# Mutating a minibinder against Mini-ribonuclease 3

The target was Mini-ribonuclease 3 from Clostridiaceae.

Target sequence: MTEEIIKAIREADDVMDIRDVAALNPLVLAYIGDAVYEVYVRTHIILKEPQKSVHKLHTMSINYVKAHAQWEMVHKLKGILTEEEQNIVRRGRNSKSGGVPKNADVVEYREATGFEALIGYLYLSGNIKRLEEIIKYCISE

Starting minibinder: NEEEYVKKFRKGIEKELSEVLEKIENADDEEAAEIIVDFDKYIIKLAKNASEKIRRILLRIQLVLAAILKGVLRRIEKEKQ

Computed backbone of the complex, before any changes:
Amino acid sequence: MTEEIIKAIREADDVMDIRDVAALNPLVLAYIGDAVYEVYVRTHIILKEPQKSVHKLHTMSINYVKAHAQWEMVHKLKGILTEEEQNIVRRGRNSKSGGVPKNADVVEYREATGFEALIGYLYLSGNIKRLEEIIKYCISE
Amino acid sequence: NEEEYVKKFRKGIEKELSEVLEKIENADDEEAAEIIVDFDKYIIKLAKNASEKIRRILLRIQLVLAAILKGVLRRIEKEKQ
């Protein structure tokens, strides 16, 4: 188990060609973007409140990753995204999704998908500097 | 030389991660959650002044830790029900 995890991390060091990443299904981009964003949210919460228990840290993270909060992040990003980044968000928002939760606001869920697609795009393309710039802008104020 | 530094860093952090993963395997879920968060705090400290190549390595490790922690927390919640 441990050796397999280390091998997988080593093999995942390869960066995809940016054009190949841009061509991925936006829902696939959102899938990975969800996980990536959660890592950065946890990092922010740990730095802000390092003395909180693991359970408190988890509970606090929910307020950042829920669909409404991510919808707000898309609005905060207006005016600072490049044309390509805007296209990724729009494609994620406009993706045909059969997975909208029954109790979710459809508009908010679609906007959240666009946000997560952007995060996944930046991560898979290896643009960590830009990824962290975007997240810092979203989370810090 | 930057490439040699990155290779040495990767080898070192992989060894530390291997040791942490063994501790997690031998811990109950409550202890495992604390081990994961403590190691994540260490990773966050390393990332503060790291190059982009180093930050990419650290982020991948954090993604693995987050996946493990999610499973651990889910089991803890089921036990409380």

Every structure and binding effect described here was computed rather than measured.

## Step 1: K80R

K80R was predicted to leave binding unchanged relative to the starting design, which remained the reference. Lys80, at the end of the binder's third helix, only grazed the target's His55, and arginine did the same. Exchanging positive side chains at the fringe apparently mattered little.

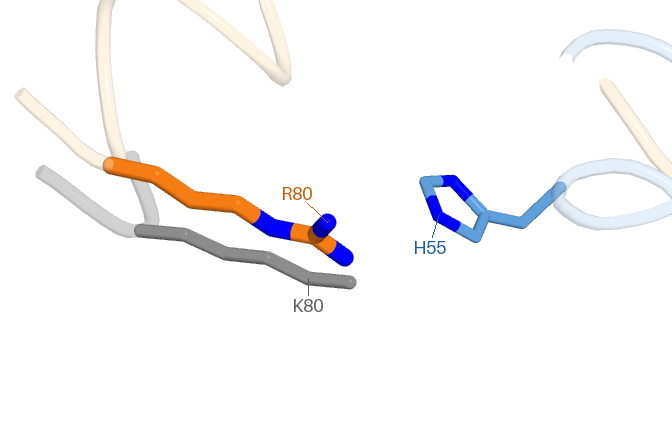
K80R beside the target's His55, with the old side chain gray, the new one orange and target residues blue. Only one of the repeated predictions is pictured each time, with dashes for its possible hydrogen bonds; some don't hold up in repeat predictions, and the text doesn't count them.

## Step 2: L63I/V64P

For L63I/V64P, expected binding was on par with the reference's, so neither mutation was kept. In the binder's third helix, Leu63 had packed against the target's Ala35, Val36, Val39 and Tyr123; isoleucine retained only Val36 and Tyr123. Proline at 64 kept the target's Ile5 but lost Ile9. New contacts elsewhere, including a salt bridge from binder Lys70 to target Asp34, may have compensated.

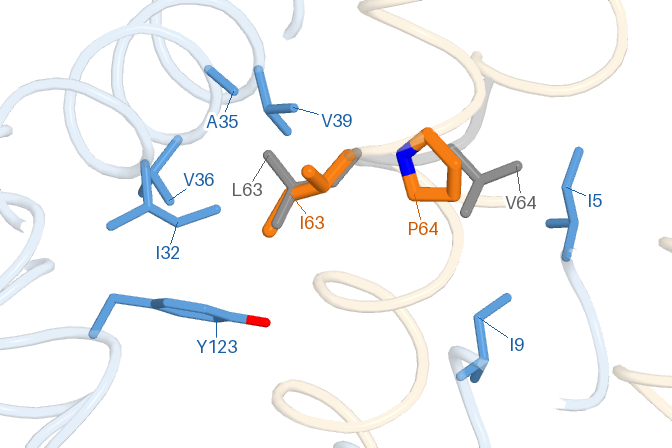
L63I/V64P among the target's Ile5, Ile9, Ala35, Val36, Val39 and Tyr123.

## Step 3: Q62F

Relative to the reference, Q62F probably bound worse, going by the prediction, and was dropped. Gln62, in the binder's third helix, had packed on the target's Val39 and hydrogen-bonded to Thr43. Phenylalanine is bulkier and cannot make that bond, but the variant could not be placed reliably, so the explanation is tentative.

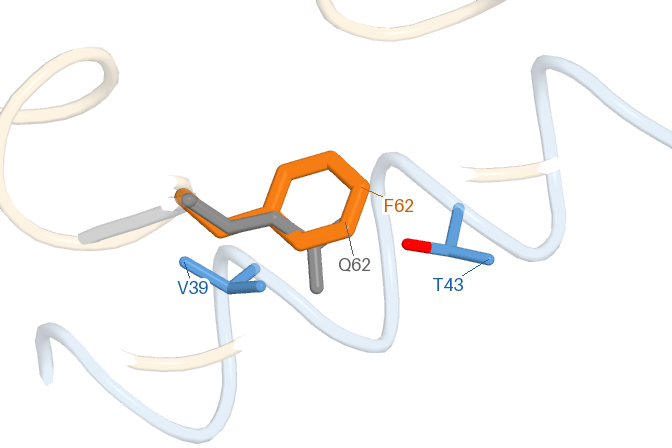
Q62F with the target's Val39 and Thr43.

## Step 4: V37R

Predicted binding under V37R was preserved, and the reference stood. Val37, in the binder's second helix, had rested on the target's Val54. The longer arginine kept that contact, reached Leu57 and hydrogen-bonded to the backbone of the target's Lys52. These extra contacts brought no evident benefit, perhaps because ordering a flexible side chain has a cost.

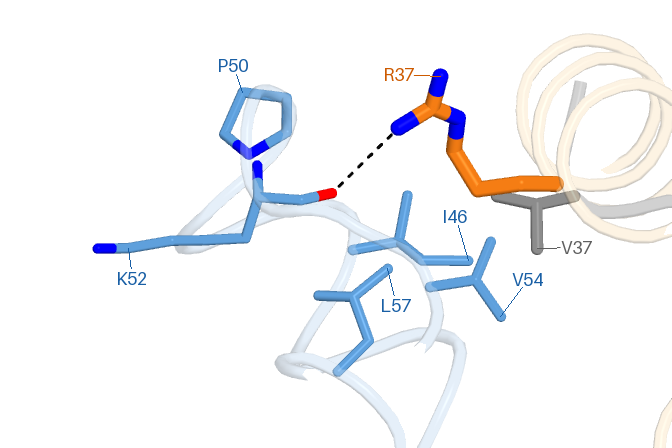
V37R near the target's Lys52, Val54 and Leu57.

## Step 5: E14A/L17N

E14A/L17N left modelled binding about where it was and was not adopted. In the binder's first helix, Glu14 and Leu17 had both packed on the target's Ile6, and Glu14 had formed a salt bridge with the target's Arg10. Neither replacement held a lasting contact. Either this patch contributed little, or a new salt bridge from binder Asp40 to target Arg42 offset the loss.

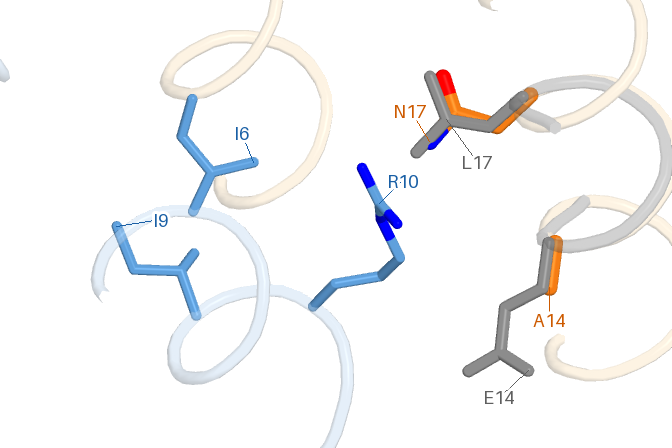
E14A/L17N beside the target's Ile6, Ile9 and Arg10.

## Step 6: D40E

The D40E variant was expected to match the reference, which stayed in place. Asp40, in the binder's second helix, had only brushed the target's Ile46, whereas the longer glutamate formed a salt bridge with Arg42. Ion pairs often yield little, because both charges give up favorable interactions with water.

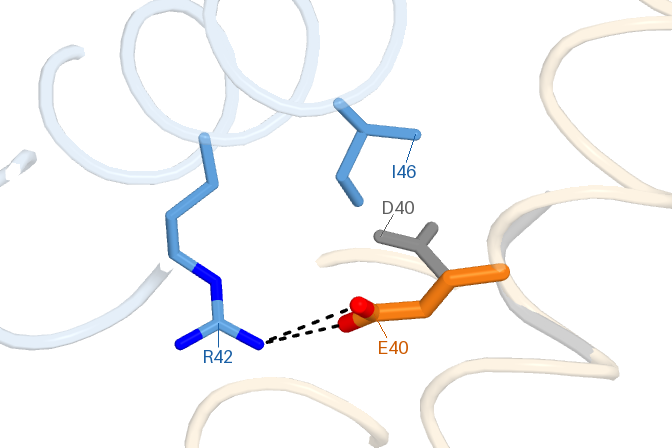
D40E with the target's Arg42 and Ile46.

## Step 7: R56F

R56F was predicted to bind better than the reference and replaced it. Arg56, in the binder's third helix, had packed on the target's Val15 and Ile128 and hydrogen-bonded to the backbone of Gly126. Phenylalanine lay against Tyr123, Gly126 and Ile128, a largely nonpolar surface that probably suited a ring better than a charge. Elsewhere, binder Asp40 paired with target Arg42, while binder Glu52 lost its hydrogen bonds to the target backbone.

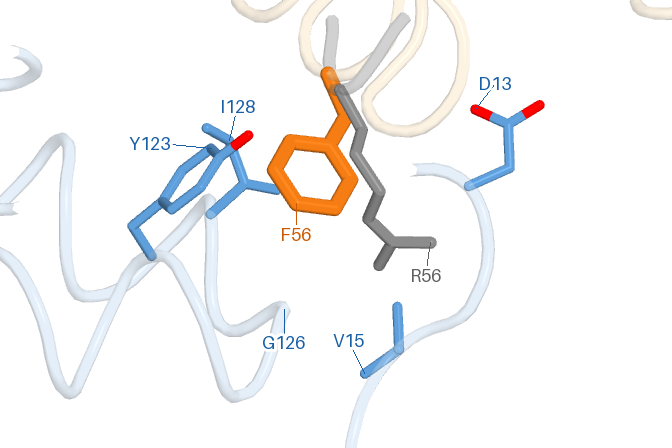
R56F among the target's Val15, Tyr123, Gly126 and Ile128.

## Step 8: R60Q

Under R60Q, computed binding was maintained, so the R56F design remained the reference. Arg60, in the binder's third helix, had packed and hydrogen-bonded along the target's Ala12 and Asp13, forming a salt bridge with the latter. Glutamine kept only a hydrogen bond to the Ala12 backbone, suggesting that the positive charge was dispensable.

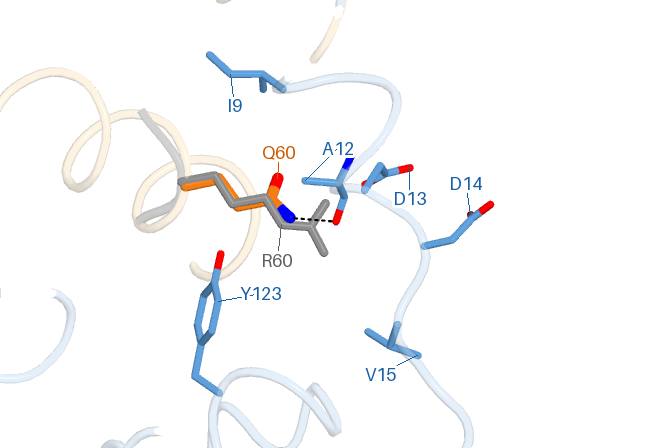
R60Q beside the target's Ala12 and Asp13.

## Step 9: E52D

E52D weakened predicted binding and was discarded. Glu52, near the start of the binder's third helix, had packed on the target's Ile128, and aspartate did too. The side chain became shorter with the same charge, but the contacts did not explain the decline.

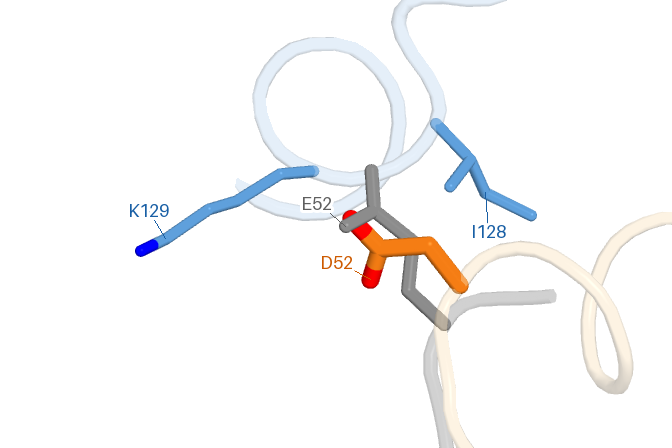
E52D near the target's Ile128 and Lys129.

## Step 10: R55Y

For R55Y, expected binding was far weaker than the reference's, and arginine stayed. Arg55, in the binder's third helix, had packed against the target's Glu132 and formed a salt bridge with it. Tyrosine hydrogen-bonded to the target's Tyr40 and Glu132 and packed on both, as well as Ile128, but lacked the charge. Binder Glu14, Asp40 and Glu52 also lost contacts. The charge pairing may have mattered here, or the ring may have shifted the fit.

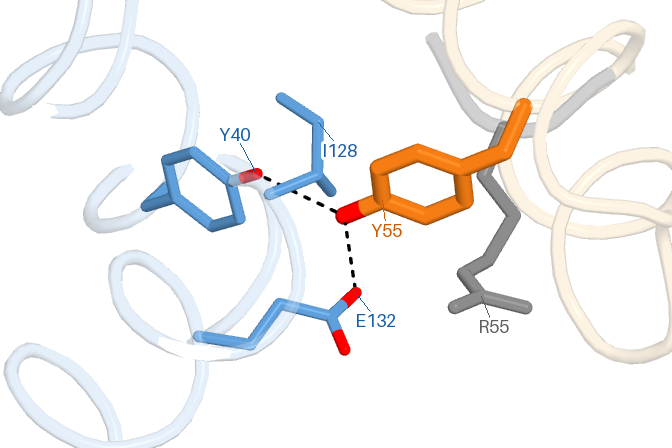
R55Y with the target's Tyr40, Ile128 and Glu132.

## Step 11: E52Q/L73I

Relative to the reference, E52Q/L73I was modelled as binding worse, and both mutations were dropped. The binder's Gln52 left the target's Ile128 to pack on Lys129 and hydrogen-bond to its backbone. Farther along the third helix, Ile73 kept leucine's contact with the target's His58 and added Val54. Binder Asp40 lost its salt bridge. Neither mutation could be blamed alone, although both departures from Glu52 accompanied a decline.

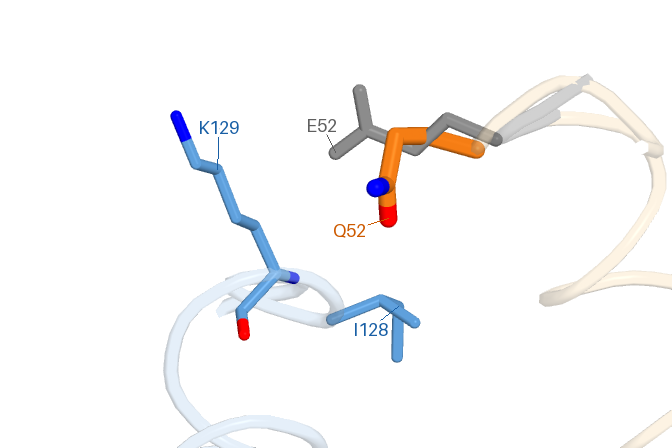
E52Q near the target's Ile128 and Lys129.

## Step 12: R60Y

Predicted binding under R60Y was severely impaired, and the reference was retained. Tyrosine packed on the target's Ala8, Ile9 and Ala12, abandoning arginine's polar contacts with Ala12 and Asp13. Binder Val64 also lost its packing on target Ile9. Since glutamine had been tolerated, losing the charge was unlikely to be the whole cause. More plausibly, the site favored a flexible side chain over a rigid ring.

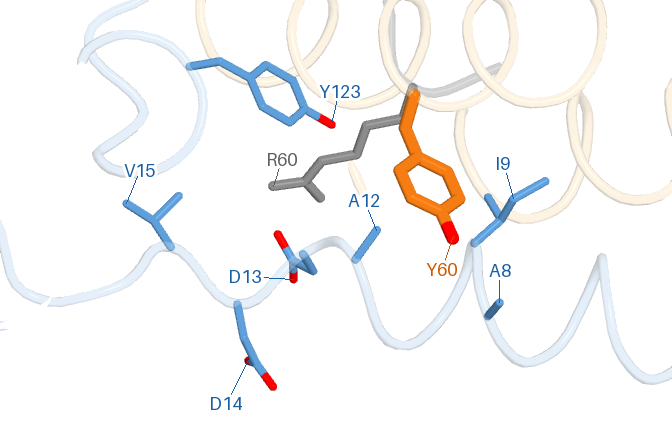
R60Y among the target's Ala8, Ile9, Ala12 and Asp13.

## Step 13: L21Q

L21Q made no clear difference to computed binding and was not carried forward. Leu21, in the binder's first helix, had packed on the target's Thr2 and Ile5. Glutamine lost Ile5 but stayed against Thr2 and hydrogen-bonded to it, while binder Leu17 shifted from target Ile6 to Ile5. This edge seemed to accept either polar or nonpolar chemistry.

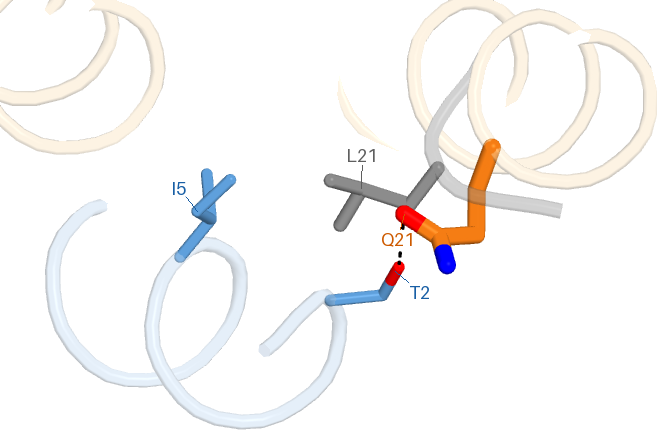
L21Q beside the target's Thr2 and Ile5.

## Step 14: A33L

The A33L variant was expected to bind more strongly than the reference and took its place. Ala33, in the binder's second helix, had scarcely reached the target's Val54. Leucine packed on both Val54 and His55, probably covering surface that a methyl group had left open. Binder Glu30 also gained a hydrogen bond to target His55. Asp40's salt bridge disappeared, another hint that it was not decisive.

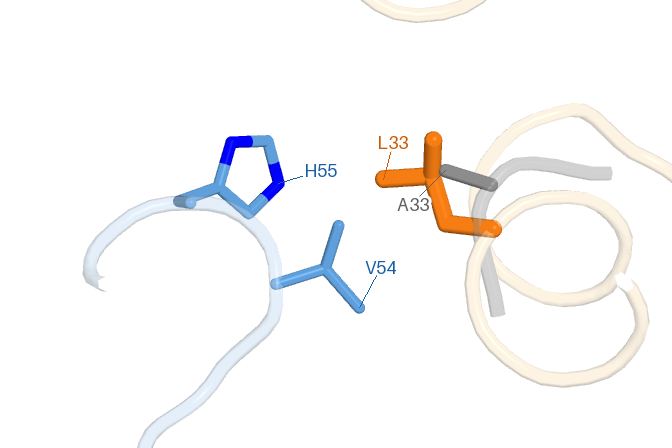
A33L with the target's Val54 and His55.

## Step 15: E22Y/L63H

E22Y/L63H was predicted to bind far worse than the reference and was rejected. The binder's Glu22, in the first helix, had hardly touched the target's Thr2, whereas Leu63 had nestled among Ala35, Val36, Val39 and Tyr123. Putting polar histidine into that hydrophobic patch was the likelier cause. However, no trustworthy arrangement of the complex emerged, and the mutations were not tested separately.

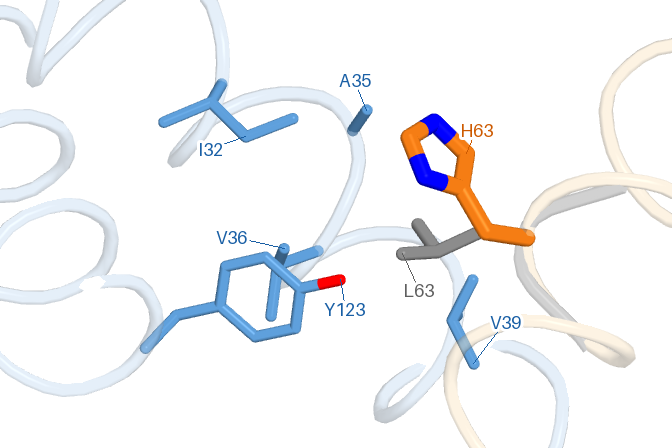
L63H among the target's Ala35, Val36, Val39 and Tyr123.

## Step 16: L17V/L33M

Modelled binding under L17V/L33M was impaired, so both leucines stayed. The binder's Val17 still packed on the target's Ile6, and Met33 still met Val54 and His55. The losses lay elsewhere: binder Glu30's hydrogen bond to target His55, and the packing of binder Val64 and Leu69 on target Ile5 and Arg42, respectively. Altered side-chain shapes may have reseated the helices, but neither mutation could be singled out.

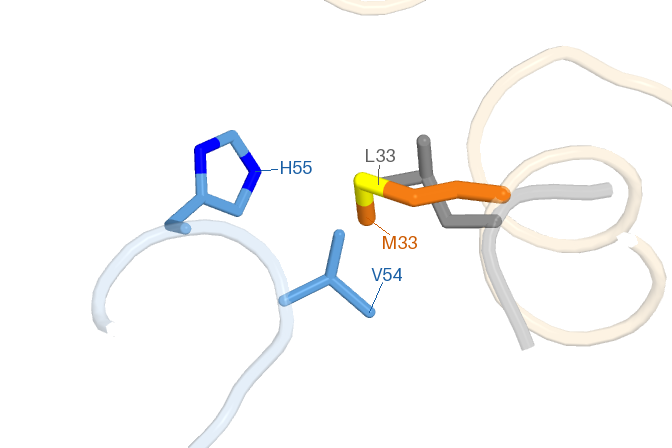
L33M beside the target's Val54 and His55.

## Step 17: S18A/L73M

S18A/L73M strengthened predicted binding and became the reference. In the binder's first helix, Ser18 had only skimmed the target's Thr2 and Ile6, whereas alanine, which is nonpolar and favors helices, packed on Ile6. Met73 kept leucine's contact with the target's His58 and also reached His55. Binder Asp40 regained its salt bridge, and Arg60 packed on target Tyr123. Either mutation, or both, could have supplied the gain.

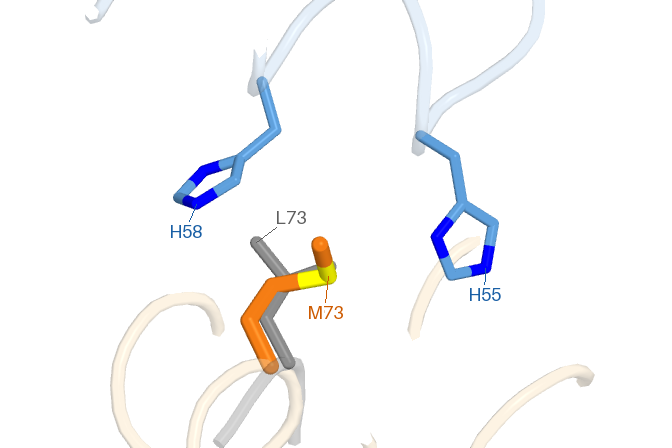
L73M with the target's His55 and His58.

## Step 18: Q62G

For Q62G, expected binding fell far below the reference's, and glutamine was kept. Glycine at this binder position lost the hydrogen bond to the target's Thr43 and nearly all contact with Val39. It also tends to destabilize helices. Together with Q62F, this suggested a need for a medium-sized side chain capable of hydrogen bonding.

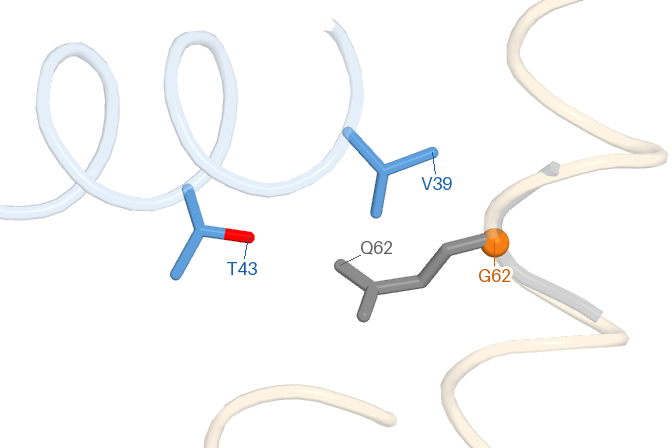
Q62G near the target's Val39 and Thr43.

## Step 19: L63I

Relative to the reference, L63I was predicted to bind worse and was not kept. The binder's Ile63 retained the target's Val39 and Tyr123 but lost Ala35 and Val36. Isoleucine branches closer to the backbone than leucine and apparently filled the patch less well. It had also lost packing in step 2, where V64P and a different reference may have masked the cost.

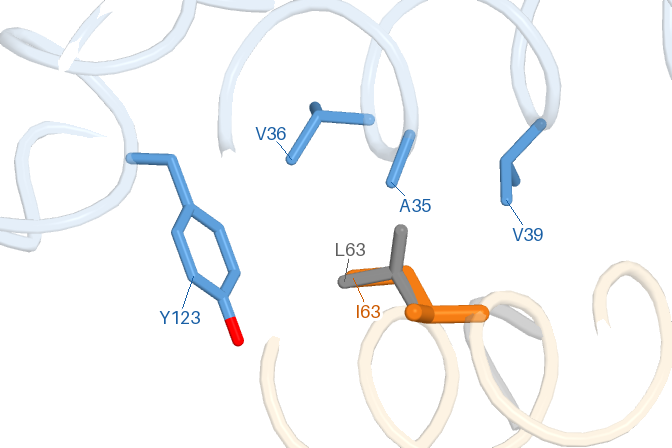
L63I among the target's Ala35, Val36, Val39 and Tyr123.

## The best design

The best design came from step 17 and carried S18A/A33L/R56F/L73M. It was predicted to bind far better than the starting design, with a confidently modelled interface.

Final sequence: NEEEYVKKFRKGIEKELAEVLEKIENADDEEALEIIVDFDKYIIKLAKNASEKIRFILLRIQLVLAAILKGVMRRIEKEKQ

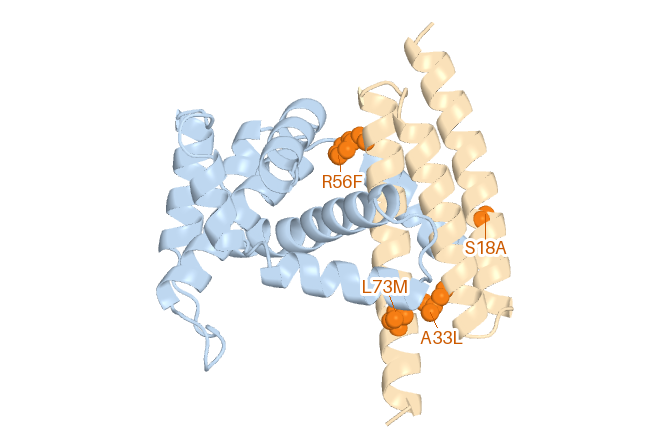
The final complex, with the target pale blue, the binder pale orange and side chains that differ from the start shown as orange spheres.

## What the target wants from a binder

The predictions favored an interface built around the binder's third helix. Its nonpolar anchors were Phe56, against the target's Val15, Tyr123, Gly126 and Ile128, and Leu63, against Ala35, Val36, Val39 and Tyr123. Binder Leu59 and Ile44 packed nearby but were never varied. Polar positions were selective too: the predictions favored binder Gln62 facing target Thr43, Arg55 facing target Glu132, and arginine or glutamine at 60 beside target Ala12. Glutamate was preferred at binder position 52, for unclear reasons.

Around this core, the predictions favored nonpolar coverage of the target's Val54, His55 and His58, through binder Leu33 and possibly Met73, whose benefit was inseparable from that of Ala18. Binder positions 21, 37, 40 and 80 tolerated the replacements tried, as did 14 and 17 when changed together to alanine and asparagine.

The predictions argued against tyrosine at binder positions 55 and 60, glycine or phenylalanine at 62, and isoleucine or probably histidine at 63. Extra hydrogen bonds and salt bridges did not reliably help. The modelled gains came with nonpolar side chains that fitted the target's surface while leaving the key polar contacts intact.